The target was a polymerase beta nucleotidyltransferase domain-containing protein from Clostridia, possibly just one domain of it. Its binding site spanned helices, strands and loops, mixing hydrophobic side chains with charged ones, and the starting design was an 82-residue minibinder. All structures and binding outcomes here were computed predictions, with no measured affinities behind them.

Target sequence: MKNRPVSQEYLENLRRAWQERARRKKEDMEKLRREALLKASAAAAHLKAKYGAAAVYLFGSLAGGGHFCKSSDIDLLVEGFPPEKSYWRMLVELEEITSPLEVSVVLAEDAVPGLREKARKEGILL

Starting binder sequence: SSLKNLSEEEVKEQKKIEVKRMKIYLQEFMEEKGLPEEQRKKVEEEFDLSAKNGLPLPSNPKTMIEFIKNVLKKNGFKFSFQ

The predicted pose of the binder on its target:
């Protein structure tokens, strides 16, 4: 056994290690997406129940099936947010619901038409 | 915030609206927490300067609190948060 070269077994083990790492990353991302969707749904329920929001759309990477990672925001477009209620208090409440994930809220009146159309057409109504 | 696949003009306009909205929320937050007018004006000035220079702006409660605290500390004010 003294004269064996660097074996194909070593190279195959290295390749398998990389493949296993990629598989685990995919599984972790899928779990993260499921958890994020549950938290986004809870945030939308809060907005409807406490603030009377008419509609809440999930958009961005979480809605589109694109790359979603630990640093990604939950992106919400909110229709019918009452102008007399505090936006910043609402954000504090949502952060508690979605923690440790960050949440970004765009009110429909603060969204350009293209963004509103994109959220309604490509997003998820929560 | 996701602005992917919007036109360059739409992205520019959306960011402009968001900056204006964040300034209003910053003002409302400071008033609710009882910051004196002098302190509020300093924070607003730094916000406007940061927006003009393309620096990061507060976008959530945590970064809003950090922004306010940093401005007040820079100007020798004490800030107590309830």
């Amino acid at each position: 056994m003294k004269n064996r070269p660097v074996s194909q077994e070593y190279l195959e083990n290295l390749r398998r290690a990389w493949q296993e790492r990629a598989r685990r990353k995919k599984e972790d991302m899928e779990k993260l997406r499921r958890e994020a969707l549950l938290k986004a749904s809870a945030a939308a329920a809060h907005l409807k129940a406490k603030y009377g929001a008419a509609a809440v759309y999930l958009f961005g990477s979480l809605a589109g099936g694109g790359h979603f990672c630990k640093s990604s925001d939950i992106d919400l477009l909110v229709e019918g947010f009452p102008p007399e209620k505090s936006y910043w208090r609402m954000l504090v409440e949502l952060e508690e619901i979605t923690s440790p994930l960050e949440v970004s809220v765009v009110l429909a009146e603060d969204a350009v038409p293209g963004l509103r159309e994109k959220a309604r057409k490509e997003g998820i109504l929560l | 915030s996701s602005l992917k696949n919007l036109s360059e003009e739409e992205v520019k306009e959306q960011k402009k609206i968001e900056v204006k909205r964040m300034k209003i929320y910053l003002q409302e937050f400071m008033e609710e927490k009882g910051l004196p007018e002098e302190q509020r004006k300093k924070v607003e000035e730094e916000f406007d300067l940061s927006a003009k220079n393309g620096l990061p702006l507060p976008s959530n409660p945590k970064t809003m609190i950090e922004f306010i605290k940093n401005v007040l500390k820079k100007n020798g004010f004490k800030f107590s948060f309830q």

In the starting model, the binder's first helix ran between two parts of the site. Binder residues E13, Q14, I17 and R21 met the target loop containing D110 and V112, while binder Y25, F29 and E32 met the target helix bearing Y87, W88 and R89. The binder's N-terminal loop reached target F59, G114 and L115, and P61 in its third helix rested against target L91, V92 and E95. Each variant was built on the running best and compared with it.

## Variant 1: Y25M

Binder Y25, in the first helix, lay against target Y87. With Y25M, the predicted grip on the target tightened, and this variant became the running best.

Methionine kept the Y87 contact and added target W88, while binder R21 also settled against Y87. A flexible, nonpolar side chain probably fitted between these aromatic neighbors better than a rigid tyrosine ring.

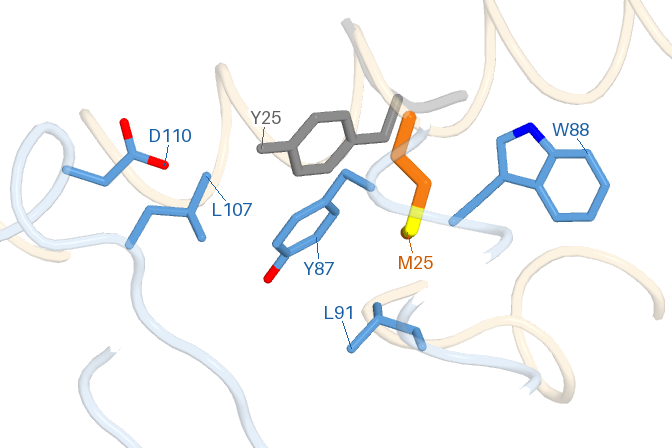
Y25M, with the old side chain in gray, the new one in orange, and target residues including Y87 and W88 in blue. Throughout, dashed lines are the polar contacts of just the one model drawn; the text follows the consensus of the predictions, so the two can differ.

## Variant 2: K4D+E32W

Binder K4, in the N-terminal loop, grazed target K118, while E32 in the first helix leaned on target W88 and formed a salt bridge with R89. On this prediction, K4D+E32W made binding weaker, and it was set aside.

D4 made a backbone hydrogen bond to K118. W32 lay against W88 and R89 but could not form the salt bridge. Losing that charge pair may have outweighed the new contacts, although neither replacement was tested alone.

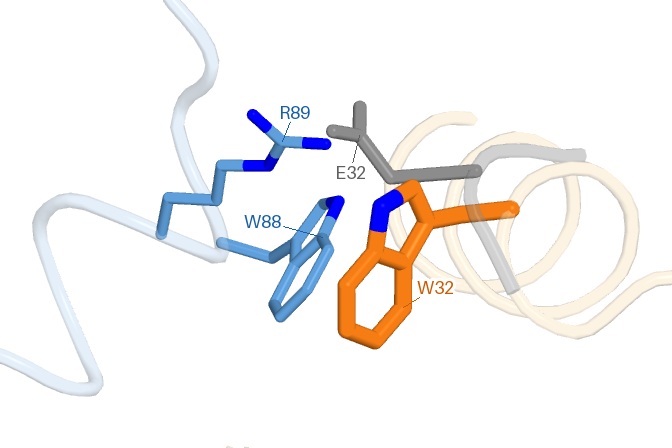
E32W beside target W88 and R89.

## Variant 3: Q14R+K62Y

Binder Q14, in the first helix, hydrogen-bonded to the backbone of target D110 and V112 and nestled against V112 and L115. Binder K62, in the third helix, had no lasting target contact. For Q14R+K62Y, the predicted binding verdict was strongly unfavorable, and the pair was dropped.

The binder could no longer be placed reliably on the target. A longer, charged arginine plausibly disrupted glutamine's close fit to the loop backbone, but K62Y may also have contributed.

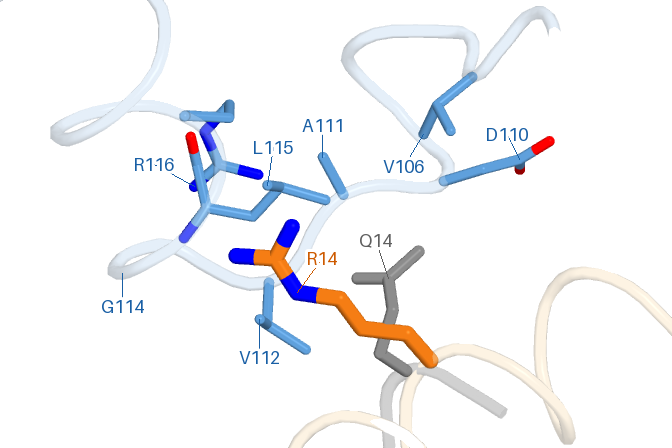
Q14R, laid onto the earlier design's pose, near target D110, V112 and L115.

## Variant 4: N60T

Binder N60, in the loop before the third helix, only brushed target E95. N60T yielded a binder predicted to grip about as firmly as the running best, and it was not adopted.

Threonine made the same glancing contact. Exchanging small polar side chains at the rim of the interface apparently mattered little.

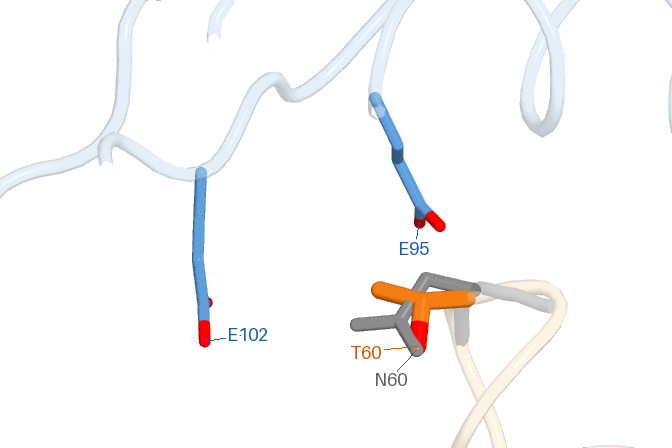
N60T with target E95 and E102.

## Variant 5: K4Q+P61R

Binder K4 skimmed target K118, and P61 in the third helix sat against target L91 and V92. After K4Q+P61R, the binder was expected to bind more loosely, so the running best stood.

Q4 made a backbone hydrogen bond to K118, and binder E10 gained contact with target V112. However, R61 left L91 and V92 for target W88, and binder E32 lost its salt bridge to target R89. Giving up proline's compact hydrophobic contact was a plausible cost, though the two replacements could not be separated.

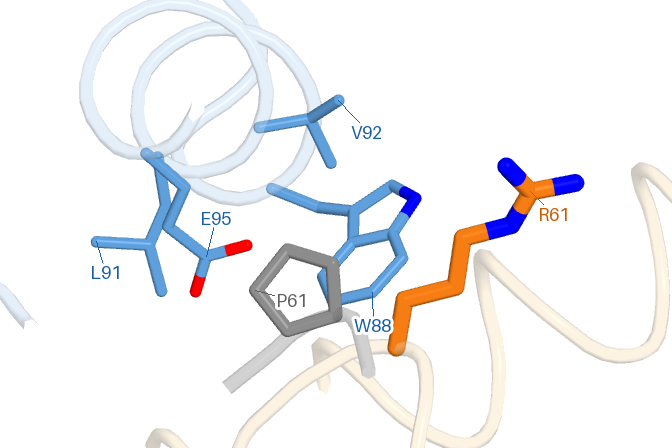
P61R among target W88, L91, V92 and E95.

## Variant 6: F29W

Binder F29, in the first helix, rested on target W88. Introducing F29W left predicted binding essentially intact, and phenylalanine was retained.

Tryptophan met the same W88 and found no new partner, suggesting that the smaller ring already supplied the useful contact.

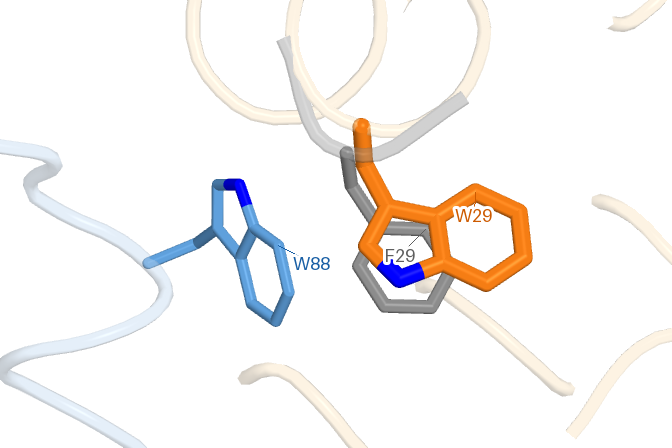
F29W next to target W88.

## Variant 7: R21F+E32M

In the binder's first helix, R21 lay against target Y87 and formed a salt bridge with D110, while E32 did likewise with target W88 and R89. The modelled grip of R21F+E32M loosened sharply, and the variant was discarded.

No dependable bound arrangement emerged. Both replacements removed a charge that had complemented the target, a likely cause, but this pair could not show how much each mattered.

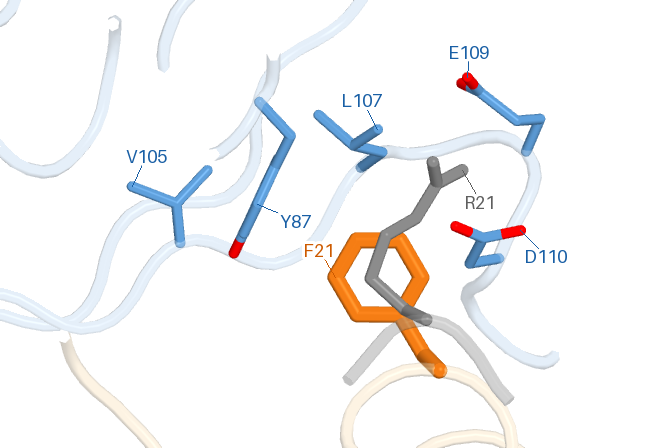
R21F with target Y87, L107, E109 and D110.

## Variant 8: E18W

Binder E18, in the first helix, made only faint contact with target V106. On this prediction, E18W made binding no different to speak of, and it was not carried forward.

Tryptophan found no steady partner, although binder M22 gained contact with target Y87. Position 18 seemed too peripheral for the added bulk to help.

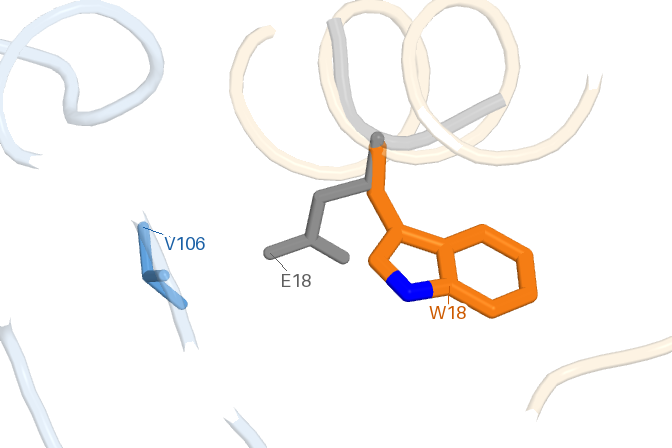
E18W and target V106.

## Variant 9: M25E

Binder M25 lay against the rings of target Y87 and W88. For M25E, the computed binding verdict was strongly unfavorable, and methionine stayed.

Glutamate still touched Y87 but traded packing against W88 for a hydrogen bond to its backbone. Drawing a charged group partly out of water is costly, and that bond probably failed to repay the cost.

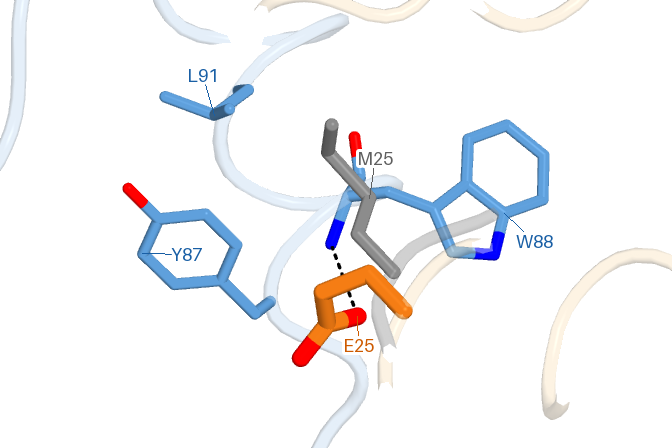
M25E beside target Y87, W88 and L91.

## Variant 10: R21M

Binder R21 combined contact with target Y87 and a salt bridge to D110. R21M yielded a binder predicted to grip far less firmly than the running best, and it was rejected.

Its position on the target became uncertain. Methionine preserves much of arginine's nonpolar stem but lacks its charged tip, so this single replacement pointed to the D110 salt bridge as an anchor.

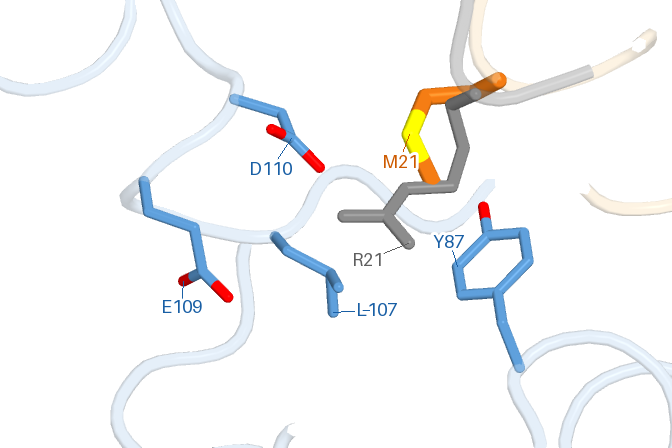
R21M near target Y87, L107, E109 and D110.

## Variant 11: M25R+Q39F

Binder M25 touched target Y87 and W88, whereas Q39 in the second helix had no regular target partner. After M25R+Q39F, the binder was expected to bind much more loosely, and neither replacement was kept.

R25 retained Y87 and formed a salt bridge with target D110, but it lost W88, and binder R21 came away from Y87. The new arginine may have competed with R21, though an effect of Q39F could not be excluded.

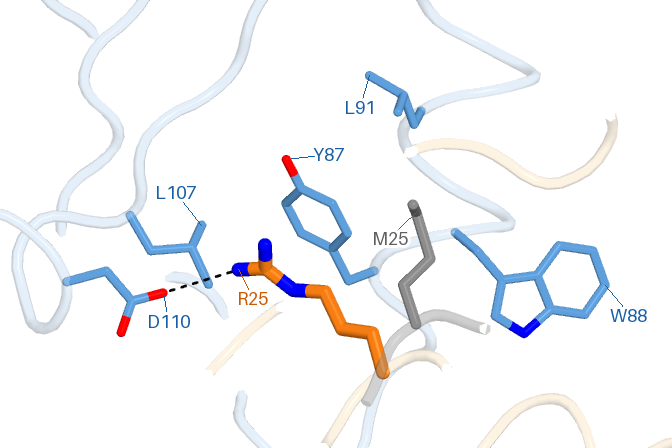
M25R with target Y87, W88 and D110.

## Variant 12: E28Y

Binder E28, in the first helix, lightly brushed target Y87 and W88. Introducing E28Y greatly lowered predicted binding, so glutamate remained.

Tyrosine settled against W88, which on its own looked like a gain. The contacts did not explain this result.

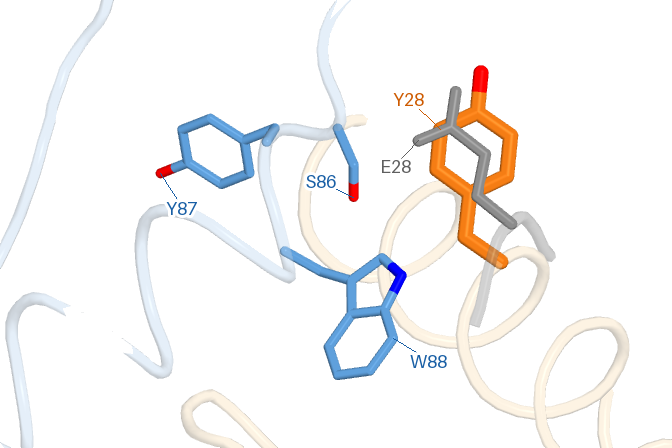
E28Y alongside target S86, Y87 and W88.

## Variant 13: M25R+S59R

Binder M25 spanned target Y87 and W88, and binder loop residue S59 just reached target L91. The predicted grip of M25R+S59R loosened greatly, leaving the running best unchanged.

R25 touched and hydrogen-bonded to Y87 but lost W88, and binder R21 again lost Y87. R59 stayed at the fringe of L91. Although M25R was never tested alone, both pairs agreed with M25E in suggesting that charge suited this position poorly.

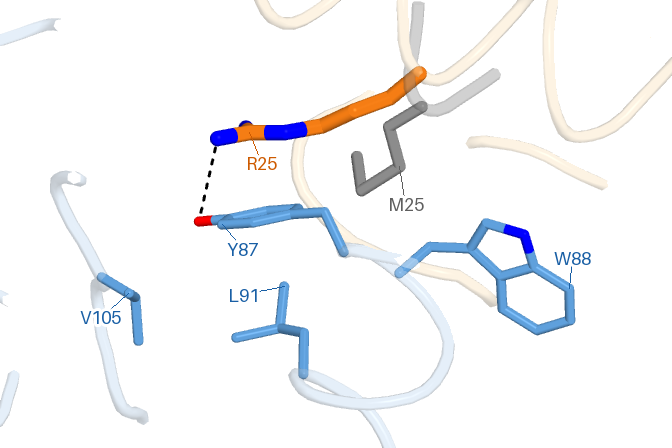
M25R among target Y87, W88, L91 and V105.

## Variant 14: R21Y

Binder R21 rested on target Y87 while pairing with the negative charge of D110. On this prediction, R21Y made binding far weaker, and it was dropped.

The model gave no trustworthy placement. Tyrosine offers a ring and a hydrogen-bonding hydroxyl, but these apparently could not stand in for arginine's positive charge and flexible reach.

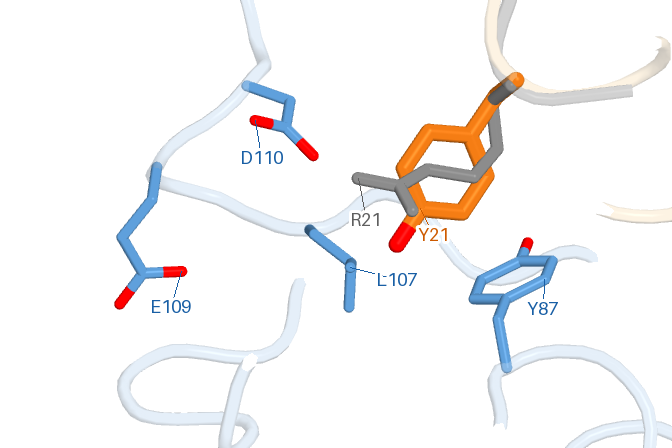
R21Y beside target Y87, L107, E109 and D110.

## Variant 15: R21L+K62A

Binder R21 engaged target Y87 and D110, while K62 in the third helix made no consistent target contact. For R21L+K62A, the predicted binding verdict was heavily unfavorable, and the pair was set aside.

The complex was too uncertain for contacts to be read. Leucine is short, branched and uncharged, so loss of the salt bridge was again the likeliest explanation, with the share of K62A unknown.

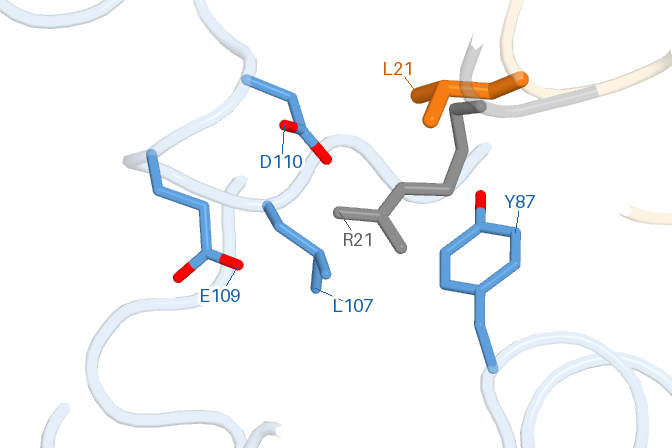
R21L with target Y87, L107, E109 and D110.

## Variant 16: R21L+K62Y

Binder R21, the partner of target Y87 and D110, again became leucine, this time with tyrosine replacing the unengaged binder K62. R21L+K62Y yielded a binder expected to grip much less firmly than the running best, and it was not kept.

Again there was no reliable bound structure. Similar outcomes with a small or a large residue at position 62 pointed toward R21L, although both variants also removed the lysine.

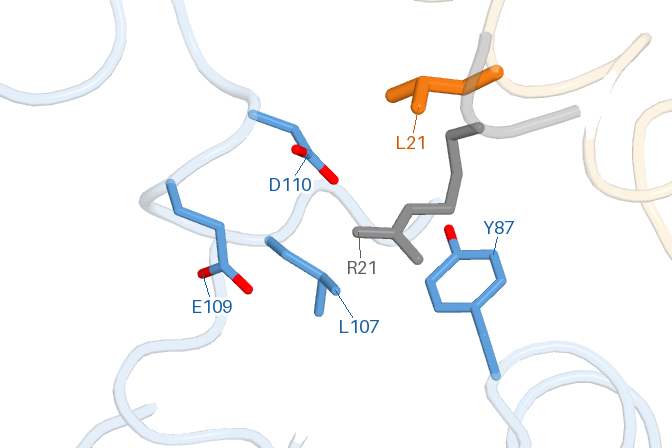
R21L near target Y87, L107, E109 and D110.

## Variant 17: S2P+E10D

Binder S2, in the N-terminal loop, touched target F59, and E10 in the first helix hydrogen-bonded to the backbone of target G114. After S2P+E10D, the binder was predicted to bind more tightly, and both replacements joined Y25M in the running best.

P2 lay against target F59 and D75, while D10 gave up the G114 bond and rested on target V112. Nearby, binder L3 met target L115, and binder K4 made a backbone hydrogen bond to target K118. Proline's rigidity and aspartate's shorter reach may have helped the loop settle onto the target, but neither could be credited alone.

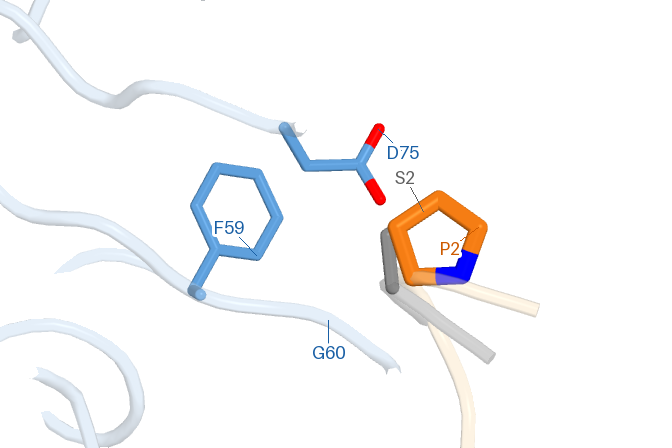
S2P beside target F59, G60 and D75.

## Variant 18: R21H

In the updated running best, binder R21 still lay against target Y87 and formed its salt bridge with D110. Introducing R21H lowered predicted binding steeply, so arginine was retained.

Histidine scarcely reached D110 and lost Y87, and binder Q14 lost its hydrogen bond to the D110 backbone. Being shorter and mostly uncharged at neutral pH, histidine probably could not hold this part of the helix against the target loop.

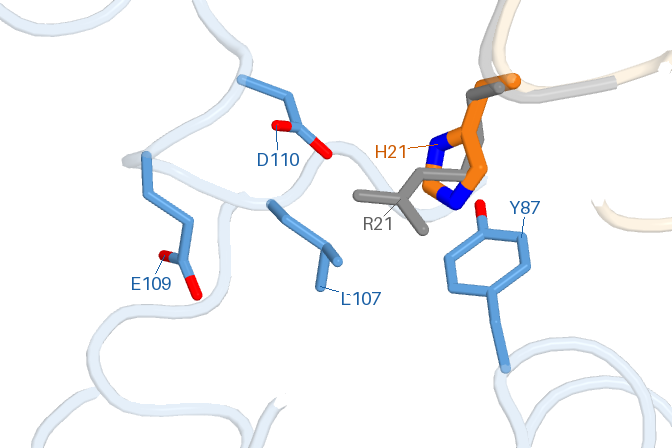
R21H with target Y87, L107, E109 and D110.

## The resulting design

The overall best design carried S2P+E10D+Y25M. Its predicted binding was far better than that of the starting design, and its interface was modelled with confidence.

Final binder sequence: SPLKNLSEEDVKEQKKIEVKRMKIMLQEFMEEKGLPEEQRKKVEEEFDLSAKNGLPLPSNPKTMIEFIKNVLKKNGFKFSFQ

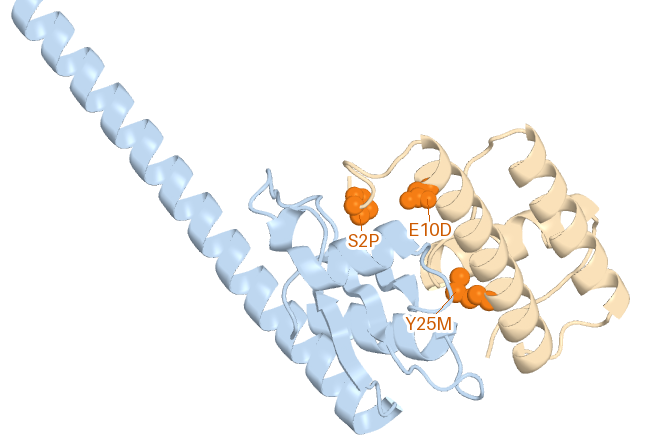
The whole final complex, with the target in pale blue, the binder in pale orange, and the side chains changed by S2P+E10D+Y25M as orange spheres.

## What the target wanted

The predictions favored arginine at binder position 21, lying against target Y87 and paired with D110; every variant that replaced it fared far worse. At binder position 25 they favored flexible, nonpolar methionine against target Y87 and W88, while either phenylalanine or tryptophan served at position 29.

Evidence from paired replacements was less direct. It supported keeping binder Q14 for hydrogen bonds to the target's loop backbone, E32 for its salt bridge to target R89, and compact P61 against target L91 and V92. It also favored binder P2 and D10 together, with the N-terminal loop lying along target F59, D75, L115 and K118.

The replacements tried at peripheral binder positions 18 and 60 offered no gain. The predictions argued against removing arginine from position 21, putting either charge at position 25, or placing tyrosine at position 28, even where a replacement brought a new contact of its own.